Substitutions in a minibinder for a YbaB/EbfC protein

The target is a YbaB/EbfC DNA-binding family protein from Pseudonocardia.

Target sequence: MSDATDHEAYYARRLDESFDQLEQERARVGEVSRVWKEEQTTVVAKDRSFTMTFDGRGDLTDLSFHGTRYRSLAPTELAHLIVATLQSGRLQALERTAAIVQEGGGADGLDLVGLATGKVDPAEMIESLMGSMFAEMGVEDPTRGERRGR

Starting binder sequence: MDPSPRFRDLLDPIRATAEAALRNIRENLEAAKRYLHRNPDGKRYIIEALRKHRADDRLLAFLGSPPDRS

Predicted starting complex, target first:
Amino acid sequence: MSDATDHEAYYARRLDESFDQLEQERARVGEVSRVWKEEQTTVVAKDRSFTMTFDGRGDLTDLSFHGTRYRSLAPTELAHLIVATLQSGRLQALERTAAIVQEGGGADGLDLVGLATGKVDPAEMIESLMGSMFAEMGVEDPTRGERRGR
Amino acid sequence: MDPSPRFRDLLDPIRATAEAALRNIRENLEAAKRYLHRNPDGKRYIIEALRKHRADDRLLAFLGSPPDRS
């Protein structure tokens, strides 16, 4: 095997490893995006007097009371139950995203208390990073770039 | 009171790992391009690696363009 072939194999291996890592991150972002757009979390209050529904980003989208039990609670009891159920449901909804983020290994567990959902679009995050890399490299876009409408 | 409830983005770990991977891709491509400028017959393995990962055509074009003079 020539020296050129050995060096080429080394560069190819390094690229292969880096692309494998990027592809794993793309898959994780895709799953987060699916969870955020398509999944819901439904939780029931401890006394079962209401149900809360959260979207995949952890935002409350519905609160429905059931039966008449809520009428027998003092206002402070009901308020406490609502706040507790909201906190539990939001954390439960965010657990799906946190689990996906942690699947990469090596990261210590995420602290779900205090986590905030950003307004970032997960599907666009890696594409934006790639666009920045191409801009730094001075590479023109031979495919779908912004060729129209100049 | 915490003044920045959005201090940590759920996607920050993924973003950091993707940034590192992209830096490595760029650095290896720049080095490979300089090497292949001196050794044009040795290009096959690198192209094969990029195609294995369905690399963006922009990366293939970068590899084939002249080396950066700076």

All structures and changes in binding here are computed predictions, not measurements.

1. Problem: If you try Arg8→Ser/Leu50→Arg in the starting binder, our baseline, what do you expect for binding? Solution: A predicted decline. Ser8, in the opening loop, gives up arginine's salt bridge to target Asp111. In helix 2, Arg50 loses leucine's contact with target Phe19, and the binder shifts. Losing either the charge pair or the nonpolar contact could be responsible, and the baseline stays.

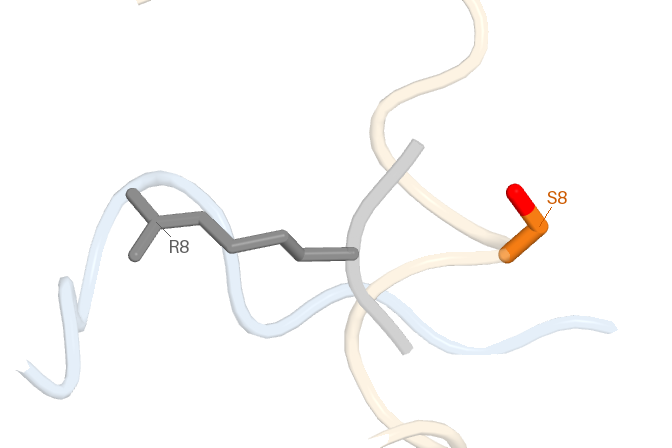
Arg8→Ser with the old binder overlaid on the new pose, old side chain gray and new orange; target residues, blue in these close-ups, are too distant to appear. Dashes in these pictures mark polar contacts in a single prediction; only those that persist from model to model count as bonds in the text.

2. Problem: Briefly, what does Arg15→Leu/His53→Phe do to binding? Solution: It is predicted to impair it, with no reliable pose. In the baseline, Arg15 of helix 1 touches target Met125, while His53 of helix 2 hydrogen-bonds to target Asp16 and lies against Phe19 and Asp20. Phenylalanine keeps a ring but cannot make that side-chain bond, a plausible cost beside two acids.

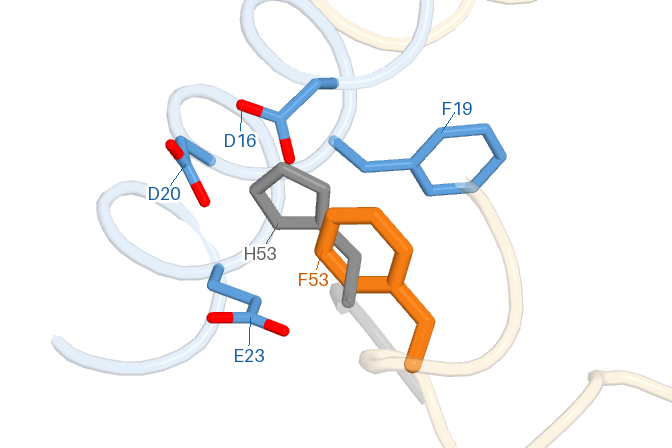
His53→Phe with target Asp16, Phe19, Asp20 and Glu23.

3. Problem: Would you say Arg6→Thr/Ile46→Ser tends to improve or spoil binding? Solution: It spoils predicted binding badly, leaving the binder's placement uncertain. Loop residue Arg6 has no stable partner in this baseline, but Ile46 of helix 2 rests against target Tyr11. Small, polar serine probably cannot replace that hydrophobic surface.

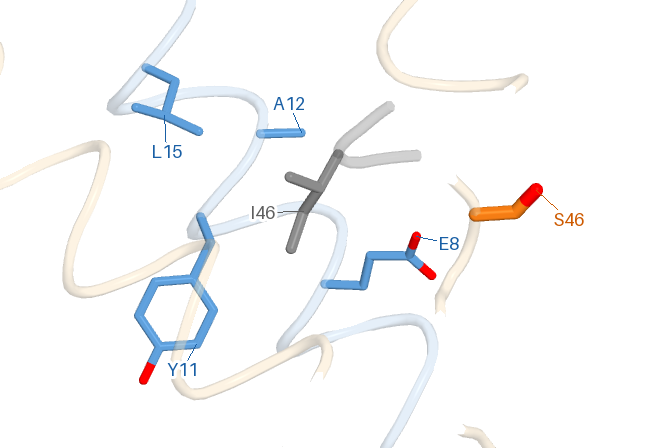
Ile46→Ser overlaid on the baseline pose, with target Glu8, Tyr11, Ala12 and Leu15.

4. Problem: What outcome would you anticipate from Arg26→Ile/Arg58→His? Solution: A decline in predicted binding, without a trustworthy pose. Arg26 in helix 1 lies along target Met133 and Met137 and forms a salt bridge with Glu136. Arg58 in helix 3 reaches target Phe134, Val139, Asp141 and Pro142. Arginine offers a long nonpolar stem and a charged tip, and the shorter replacements may lack the reach and charge for these sites.

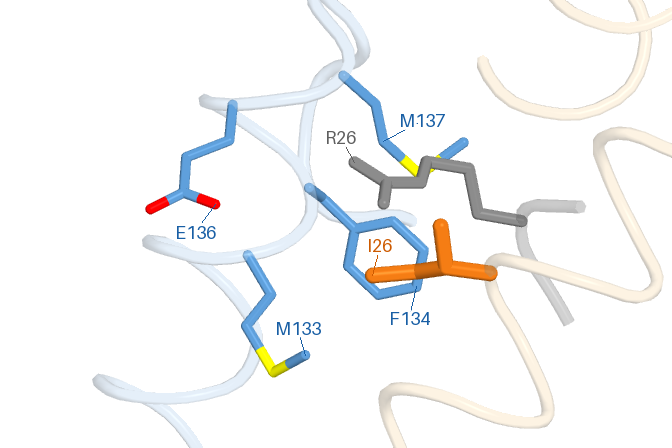
Arg26→Ile with target Met133, Phe134, Glu136 and Met137.

5. Problem: In short, how does His53→Arg/Asp57→Gln affect binding? Solution: It is predicted to impair it severely, and no dependable pose emerges. Asp57 of helix 3 only grazes target Pro142, so suspicion falls on the binder's His53. Arginine might seem suited to target Asp16 and Asp20, but like phenylalanine, it may fail to reproduce histidine's combination of a compact ring and a well-placed hydrogen bond.

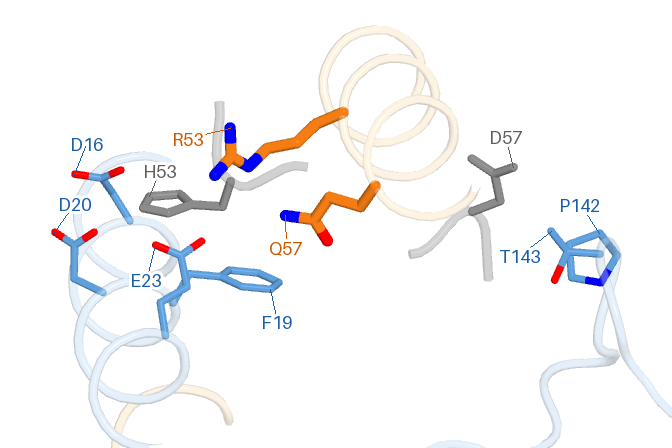
His53→Arg/Asp57→Gln overlaid on the baseline pose, with target Asp16, Phe19, Asp20, Glu23 and Pro142.

6. Problem: Can you tell whether Ile14→Phe/Asn28→Leu/Arg44→Lys helps or harms binding? Solution: It harms predicted binding, and the pose is doubtful. In helix 1, Ile14 sits among target Glu25, Arg28, Val29, Val101 and Met125, where an aromatic ring could be too bulky. Binder Asn28 meets target Arg14 and Leu15, and leucine removes its polar tip. Binder Arg44 has no lasting contact to lose.

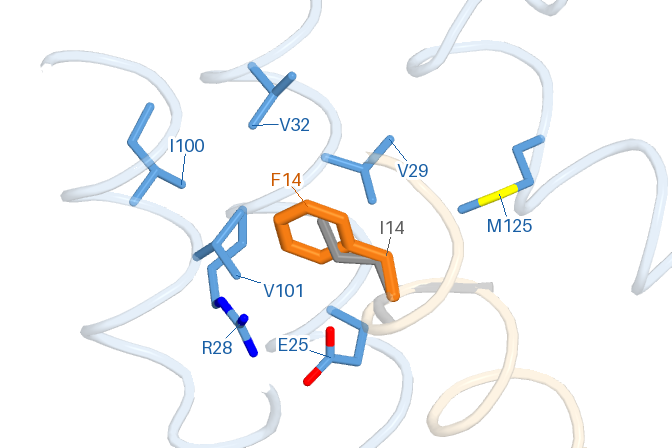
Ile14→Phe with target Glu25, Arg28, Val29, Val101 and Met125.

7. Problem: If you try Leu11→Ile/Lys52→Tyr, what should happen to binding? Solution: A steep predicted decline, with no convincing pose. Leu11 of helix 1 nestles among target Val32, Trp36, Pro122 and Met125. Isoleucine is the same size but branches nearer the backbone, so it may fit differently. In helix 2, tyrosine removes the charge that lets Lys52 pair with target Asp16.

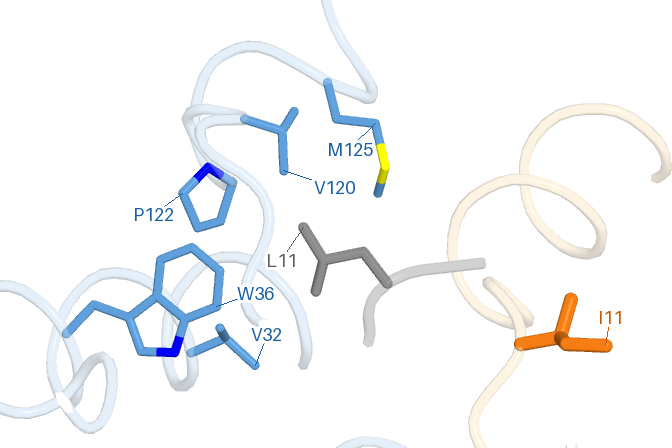
Leu11→Ile overlaid on the baseline pose, with target Val32, Trp36, Val120, Pro122 and Met125.

8. Problem: Briefly, what does Arg8→Asp/Pro13→Tyr/Ala49→Val do to binding? Solution: It is predicted to improve it. Asp8 trades the salt bridge with target Asp111 for a hydrogen bond to the backbone of Thr117. Tyr13 in helix 1 keeps proline's contact with target Val101 and adds the loop residues Gly106 and Leu110. Val49 in helix 2 extends alanine's contact from target Ala12 to Leu15 and Asp16. The binder settles a little differently, with its Thr17 hydrogen-bonding to target Glu25. The larger side chains plausibly fill spare room, though their contributions cannot be separated. This becomes the baseline.

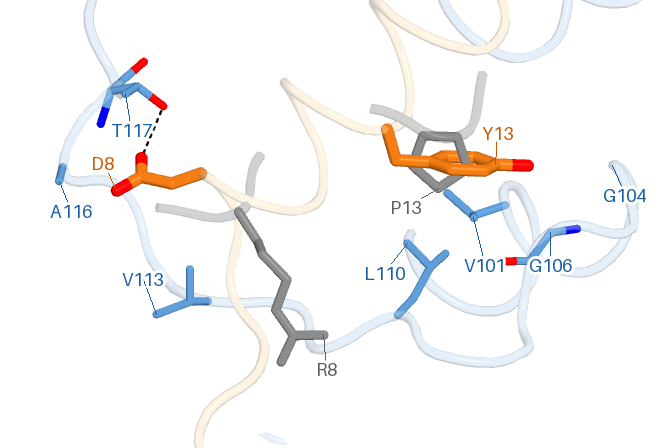
Arg8→Asp/Pro13→Tyr with target Val101, Gly106, Leu110 and Thr117.

9. Problem: Would you say Arg15→Ile/Tyr35→His tends to improve or spoil binding? Solution: It tends to spoil it in the prediction. Ile15 still touches target Met125. In helix 1, His35 retains tyrosine's contacts with target His7, Glu8 and Tyr11, but loses the hydrogen bond to the backbone of Ala4, probably because it is shorter. The binder's Arg6 and Phe7 also lose contacts with the target loop from Leu112 to Leu115.

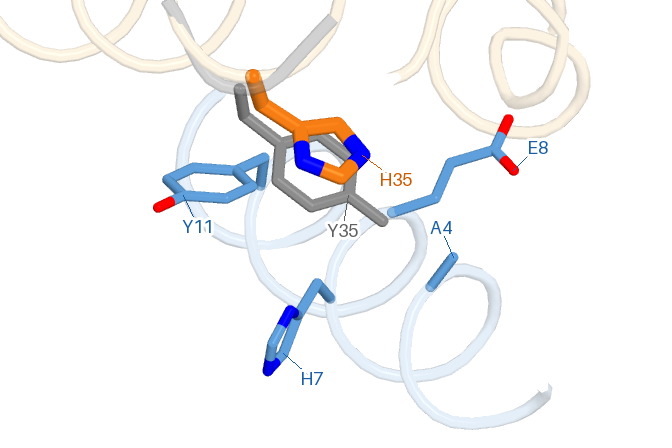
Tyr35→His with target Ala4, His7, Glu8 and Tyr11.

10. Problem: What outcome would you anticipate from Asp8→Thr/Leu22→Glu/Arg26→Lys/Ala31→Pro? Solution: A large decline in predicted binding, with the pose unresolved. The binder's Leu22 lies among target Leu22, Leu129, Met130 and Met133, an unfavorable place for a charge. Proline could distort helix 1 where Ala31 meets target Tyr11. These hazards obscure any effect on Asp8's bond to target Thr117 or Arg26's salt bridge to target Glu136.

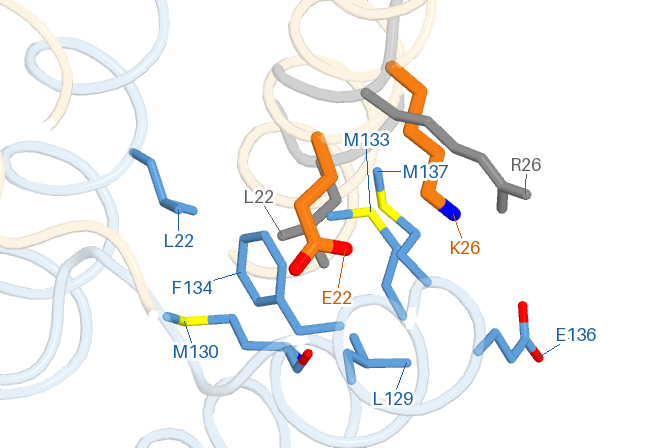
Leu22→Glu/Arg26→Lys overlaid on the baseline pose, with target Leu22, Leu129, Met130, Met133 and Glu136.

11. Problem: In short, how does Arg6→Ile/Ile25→Met/Ile46→Lys affect binding? Solution: It is predicted to impair it greatly, and the placement is unreliable. In this baseline, Arg6 runs alongside target Asp111, Leu112 and Val113, held by backbone hydrogen bonds. Ile25 of helix 1 touches target Ser18, Phe19 and Met133, where longer methionine might fit poorly. Ile46 meets target Glu8 and Ala12. Lysine, like serine in round 3, may be too polar there.

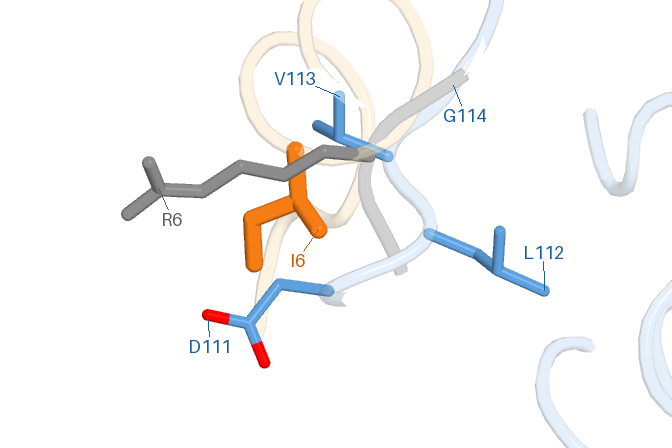
Arg6→Ile overlaid on the baseline pose, with target Asp111, Leu112, Val113 and Gly114.

12. Problem: Can you tell whether Met1→Gly/Asp8→Val/Ile14→Lys/Phe62→Asn helps or harms binding? Solution: It does heavy harm to predicted binding, leaving no credible pose. Glycine removes the side chain that touches target Gln87, and valine lacks Asp8's polar group for bonding to target Thr117. Lys14 brings charge to the site beside target Met125, while Asn62 replaces the helix 3 ring covering target Met137 and Val139. Lost hydrophobic contact is a likely contributor.

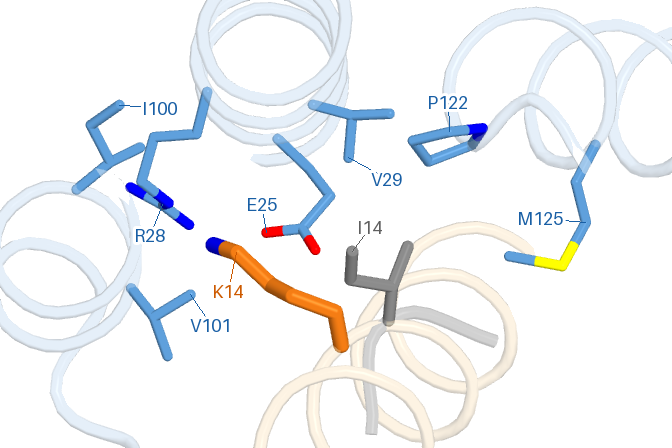
Ile14→Lys overlaid on the baseline pose, with target Glu25, Arg28, Val29, Val101 and Met125.

13. Problem: If you try Thr17→Arg/Ile25→Val, what should happen to binding? Solution: A predicted improvement. In helix 1, Arg17 turns threonine's hydrogen bond with target Glu25 into a salt bridge and also bonds to the backbone of Val101, despite coming near the positive Arg28. Val25 keeps target Ser18 and Phe19 and exchanges Met133 for Leu22. Binder Lys52 gains a salt bridge with target Asp20. The new charge pairs may explain the gain, and both substitutions enter the baseline.

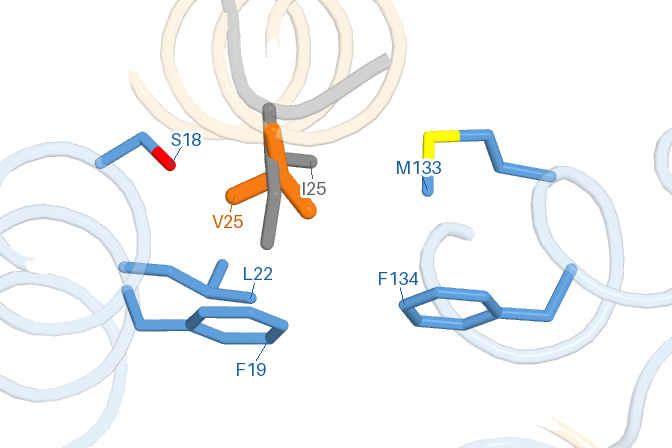
Ile25→Val with target Ser18, Phe19, Leu22, Met133 and Phe134.

14. Problem: Briefly, what does Leu10→Ile/Arg15→Met/Val25→Pro do to binding? Solution: It is predicted to impair it sharply, with the pose in doubt. Leu10 touches target Trp36 and Thr97, and Arg15 touches target Met125, both contacts that nonpolar replacements could plausibly keep. Proline is the stronger suspect. Lacking a backbone NH, it could kink helix 1 just where it faces target Ser18, Phe19 and Leu22.

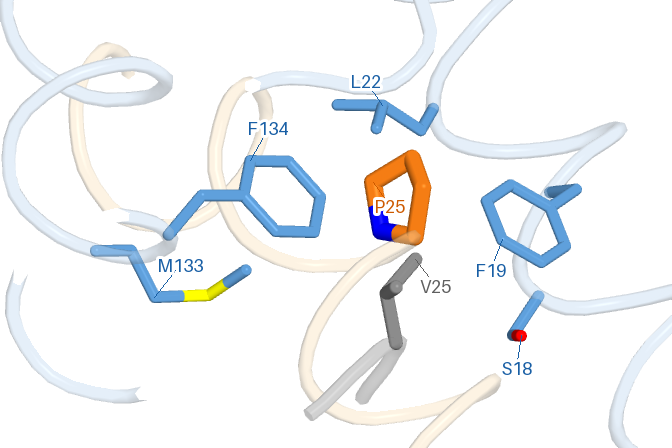
Val25→Pro overlaid on the baseline pose, with target Ser18, Phe19 and Leu22.

15. Problem: Would you say Arg44→Lys/Tyr45→His/Lys52→Ile/Leu59→Lys tends to improve or spoil binding? Solution: It tends to spoil predicted binding. Binder positions 44 and 45 keep their backbone hydrogen bonds to target Glu8. His45 adds another bond to Glu8 but loses tyrosine's contacts with Thr5 and Ala9. Ile52 forfeits the salt bridges to target Asp16 and Asp20, probably an important loss. In helix 3, Lys59 touches target Phe134 instead of Pro142, putting a charged residue beside a nonpolar ring.

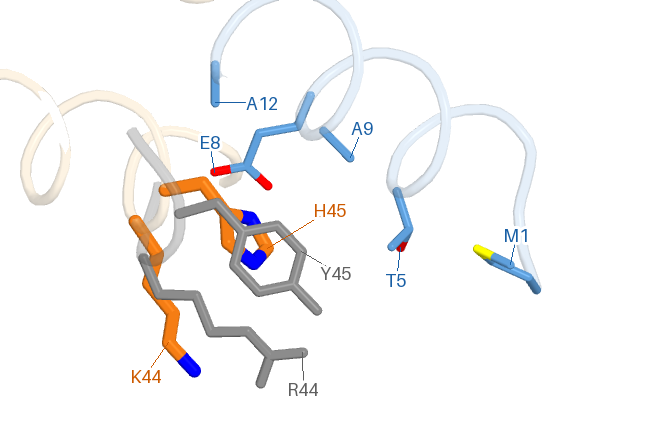
Tyr45→His/Arg44→Lys with target Thr5, Glu8, Ala9 and Ala12.

16. Problem: What outcome would you anticipate from Asp9→Gly/Leu10→Val/Glu48→Ala/Asp56→Met? Solution: An improvement in predicted binding. In helix 1, Val10 keeps target Trp36 and Thr97 and adds Leu112, while Gly9 just brushes Leu110. Binder Tyr13 gains a hydrogen bond to the backbone of target Gly105, though binder Arg17 loses its bond to Val101. Neither Ala48 nor Met56 makes a stable contact, but replacing Asp56 removes a negative charge near target Glu140. Less repulsion and a closer fit to the loop could both help. All four join the baseline.

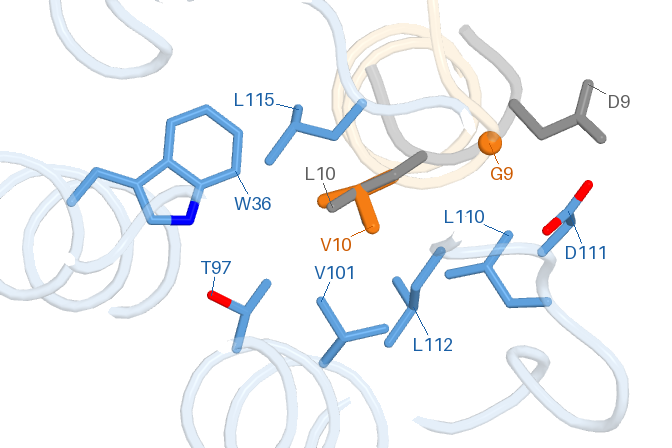
Leu10→Val/Asp9→Gly with target Trp36, Thr97, Leu110 and Leu112.

17. Problem: In short, how does Tyr13→Pro/Arg26→Gln/Arg44→Met/Arg58→Gln affect binding? Solution: It is predicted to impair it. Pro13 still meets target Val101 and Ala107 but loses Gly106, Leu110 and the bond to Gly105. Gln26 keeps target Met133 and Met137 without the Glu136 salt bridge, and Gln58 keeps target Pro142 but loses Glu146. Met44 preserves the backbone bond to target Glu8. New hydrogen bonds elsewhere apparently do not compensate for the lost ring and charges.

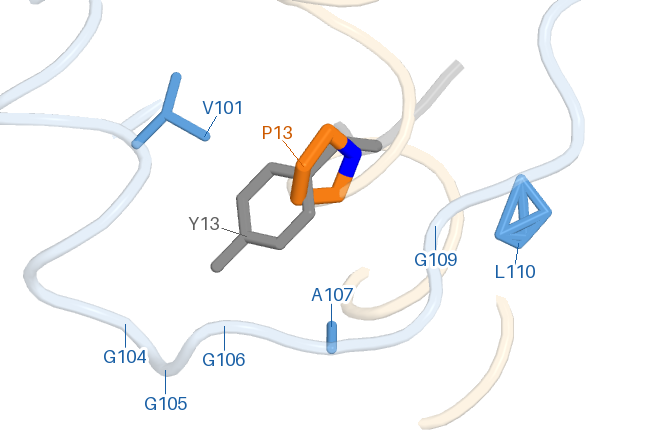
Tyr13→Pro with target Val101, Gly105, Gly106, Ala107 and Leu110.

18. Problem: Can you tell whether Asn28→Ala/Tyr35→His/Lys52→Arg/His53→Gln helps or harms binding? Solution: It harms predicted binding greatly, and the binder adopts another pose. Ala28 loses the hydrogen bond to target Arg14, and His35 retains only target Tyr11. Arg52 leaves target Asp16 and Asp20 for Phe19 and Leu22. Gln53 holds no stable contact, whereas histidine bonds to target Asp16 and Glu23. Losing these polar anchors together may be what lets the binder move, and the baseline stays.

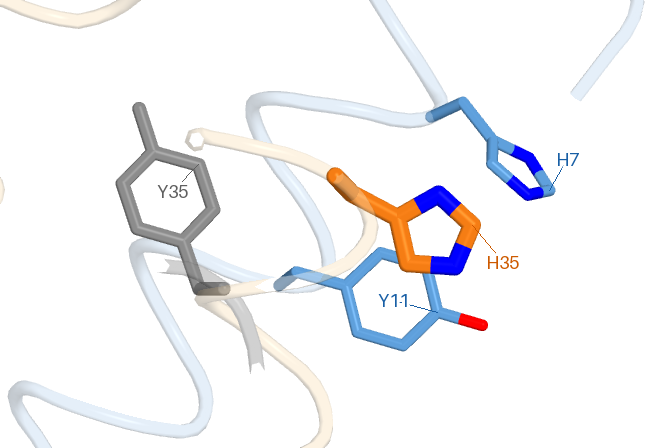
Tyr35→His with the old binder overlaid on the new pose, beside target His7 and Tyr11.

The best design overall comes from round 16. It has a confidently modelled interface and is predicted to bind far better than the starting binder.

Final binder sequence: MDPSPRFDGVLDYIRARAEAALRNVRENLEAAKRYLHRNPDGKRYIIAVLRKHRAMDRLLAFLGSPPDRS

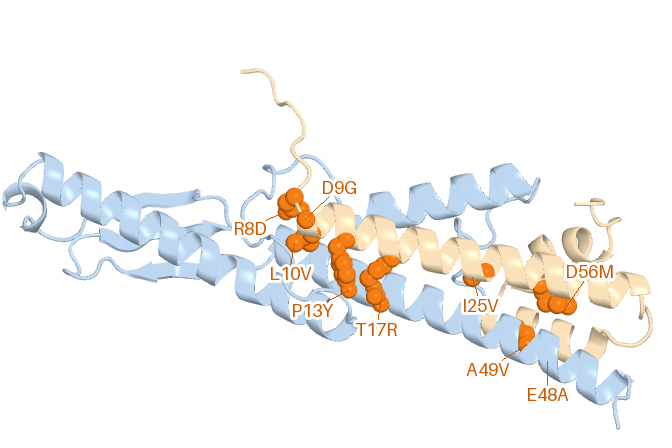
The whole final complex, target pale blue and binder pale orange, with side chains that differ from the start as orange spheres.

What does this target want? Substitutions are only tried in groups here, so preferences at single positions are inferences. The predictions favor an unbroken helix 1 with a nonpolar face: binder Val10 and Leu11 against target Trp36, Ile14 against Val29 and Met125, Leu22 against Leu129, Met130 and Met133, and Val25 against Phe19. In the other helices, they favor binder Ile46 and Val49 beside target Ala12, and Leu59 and Phe62 beside target Val139.

Around those contacts, the predictions favor side chains that reach specific polar partners. Binder Tyr13 and Tyr35 hydrogen-bond to the target backbone at Gly105 and Ala4, and binder Asn28 bonds to target Arg14. The target's acids are met by binder Arg17 at Glu25, Arg26 at Glu136, Lys52 at Asp16 and Asp20, and His53 at Asp16 and Glu23.

The predictions argue against proline in the middle of helix 1, charged or small polar residues at the hydrophobic positions, an acid near target Glu140, and replacements that shorten or remove the polar anchors.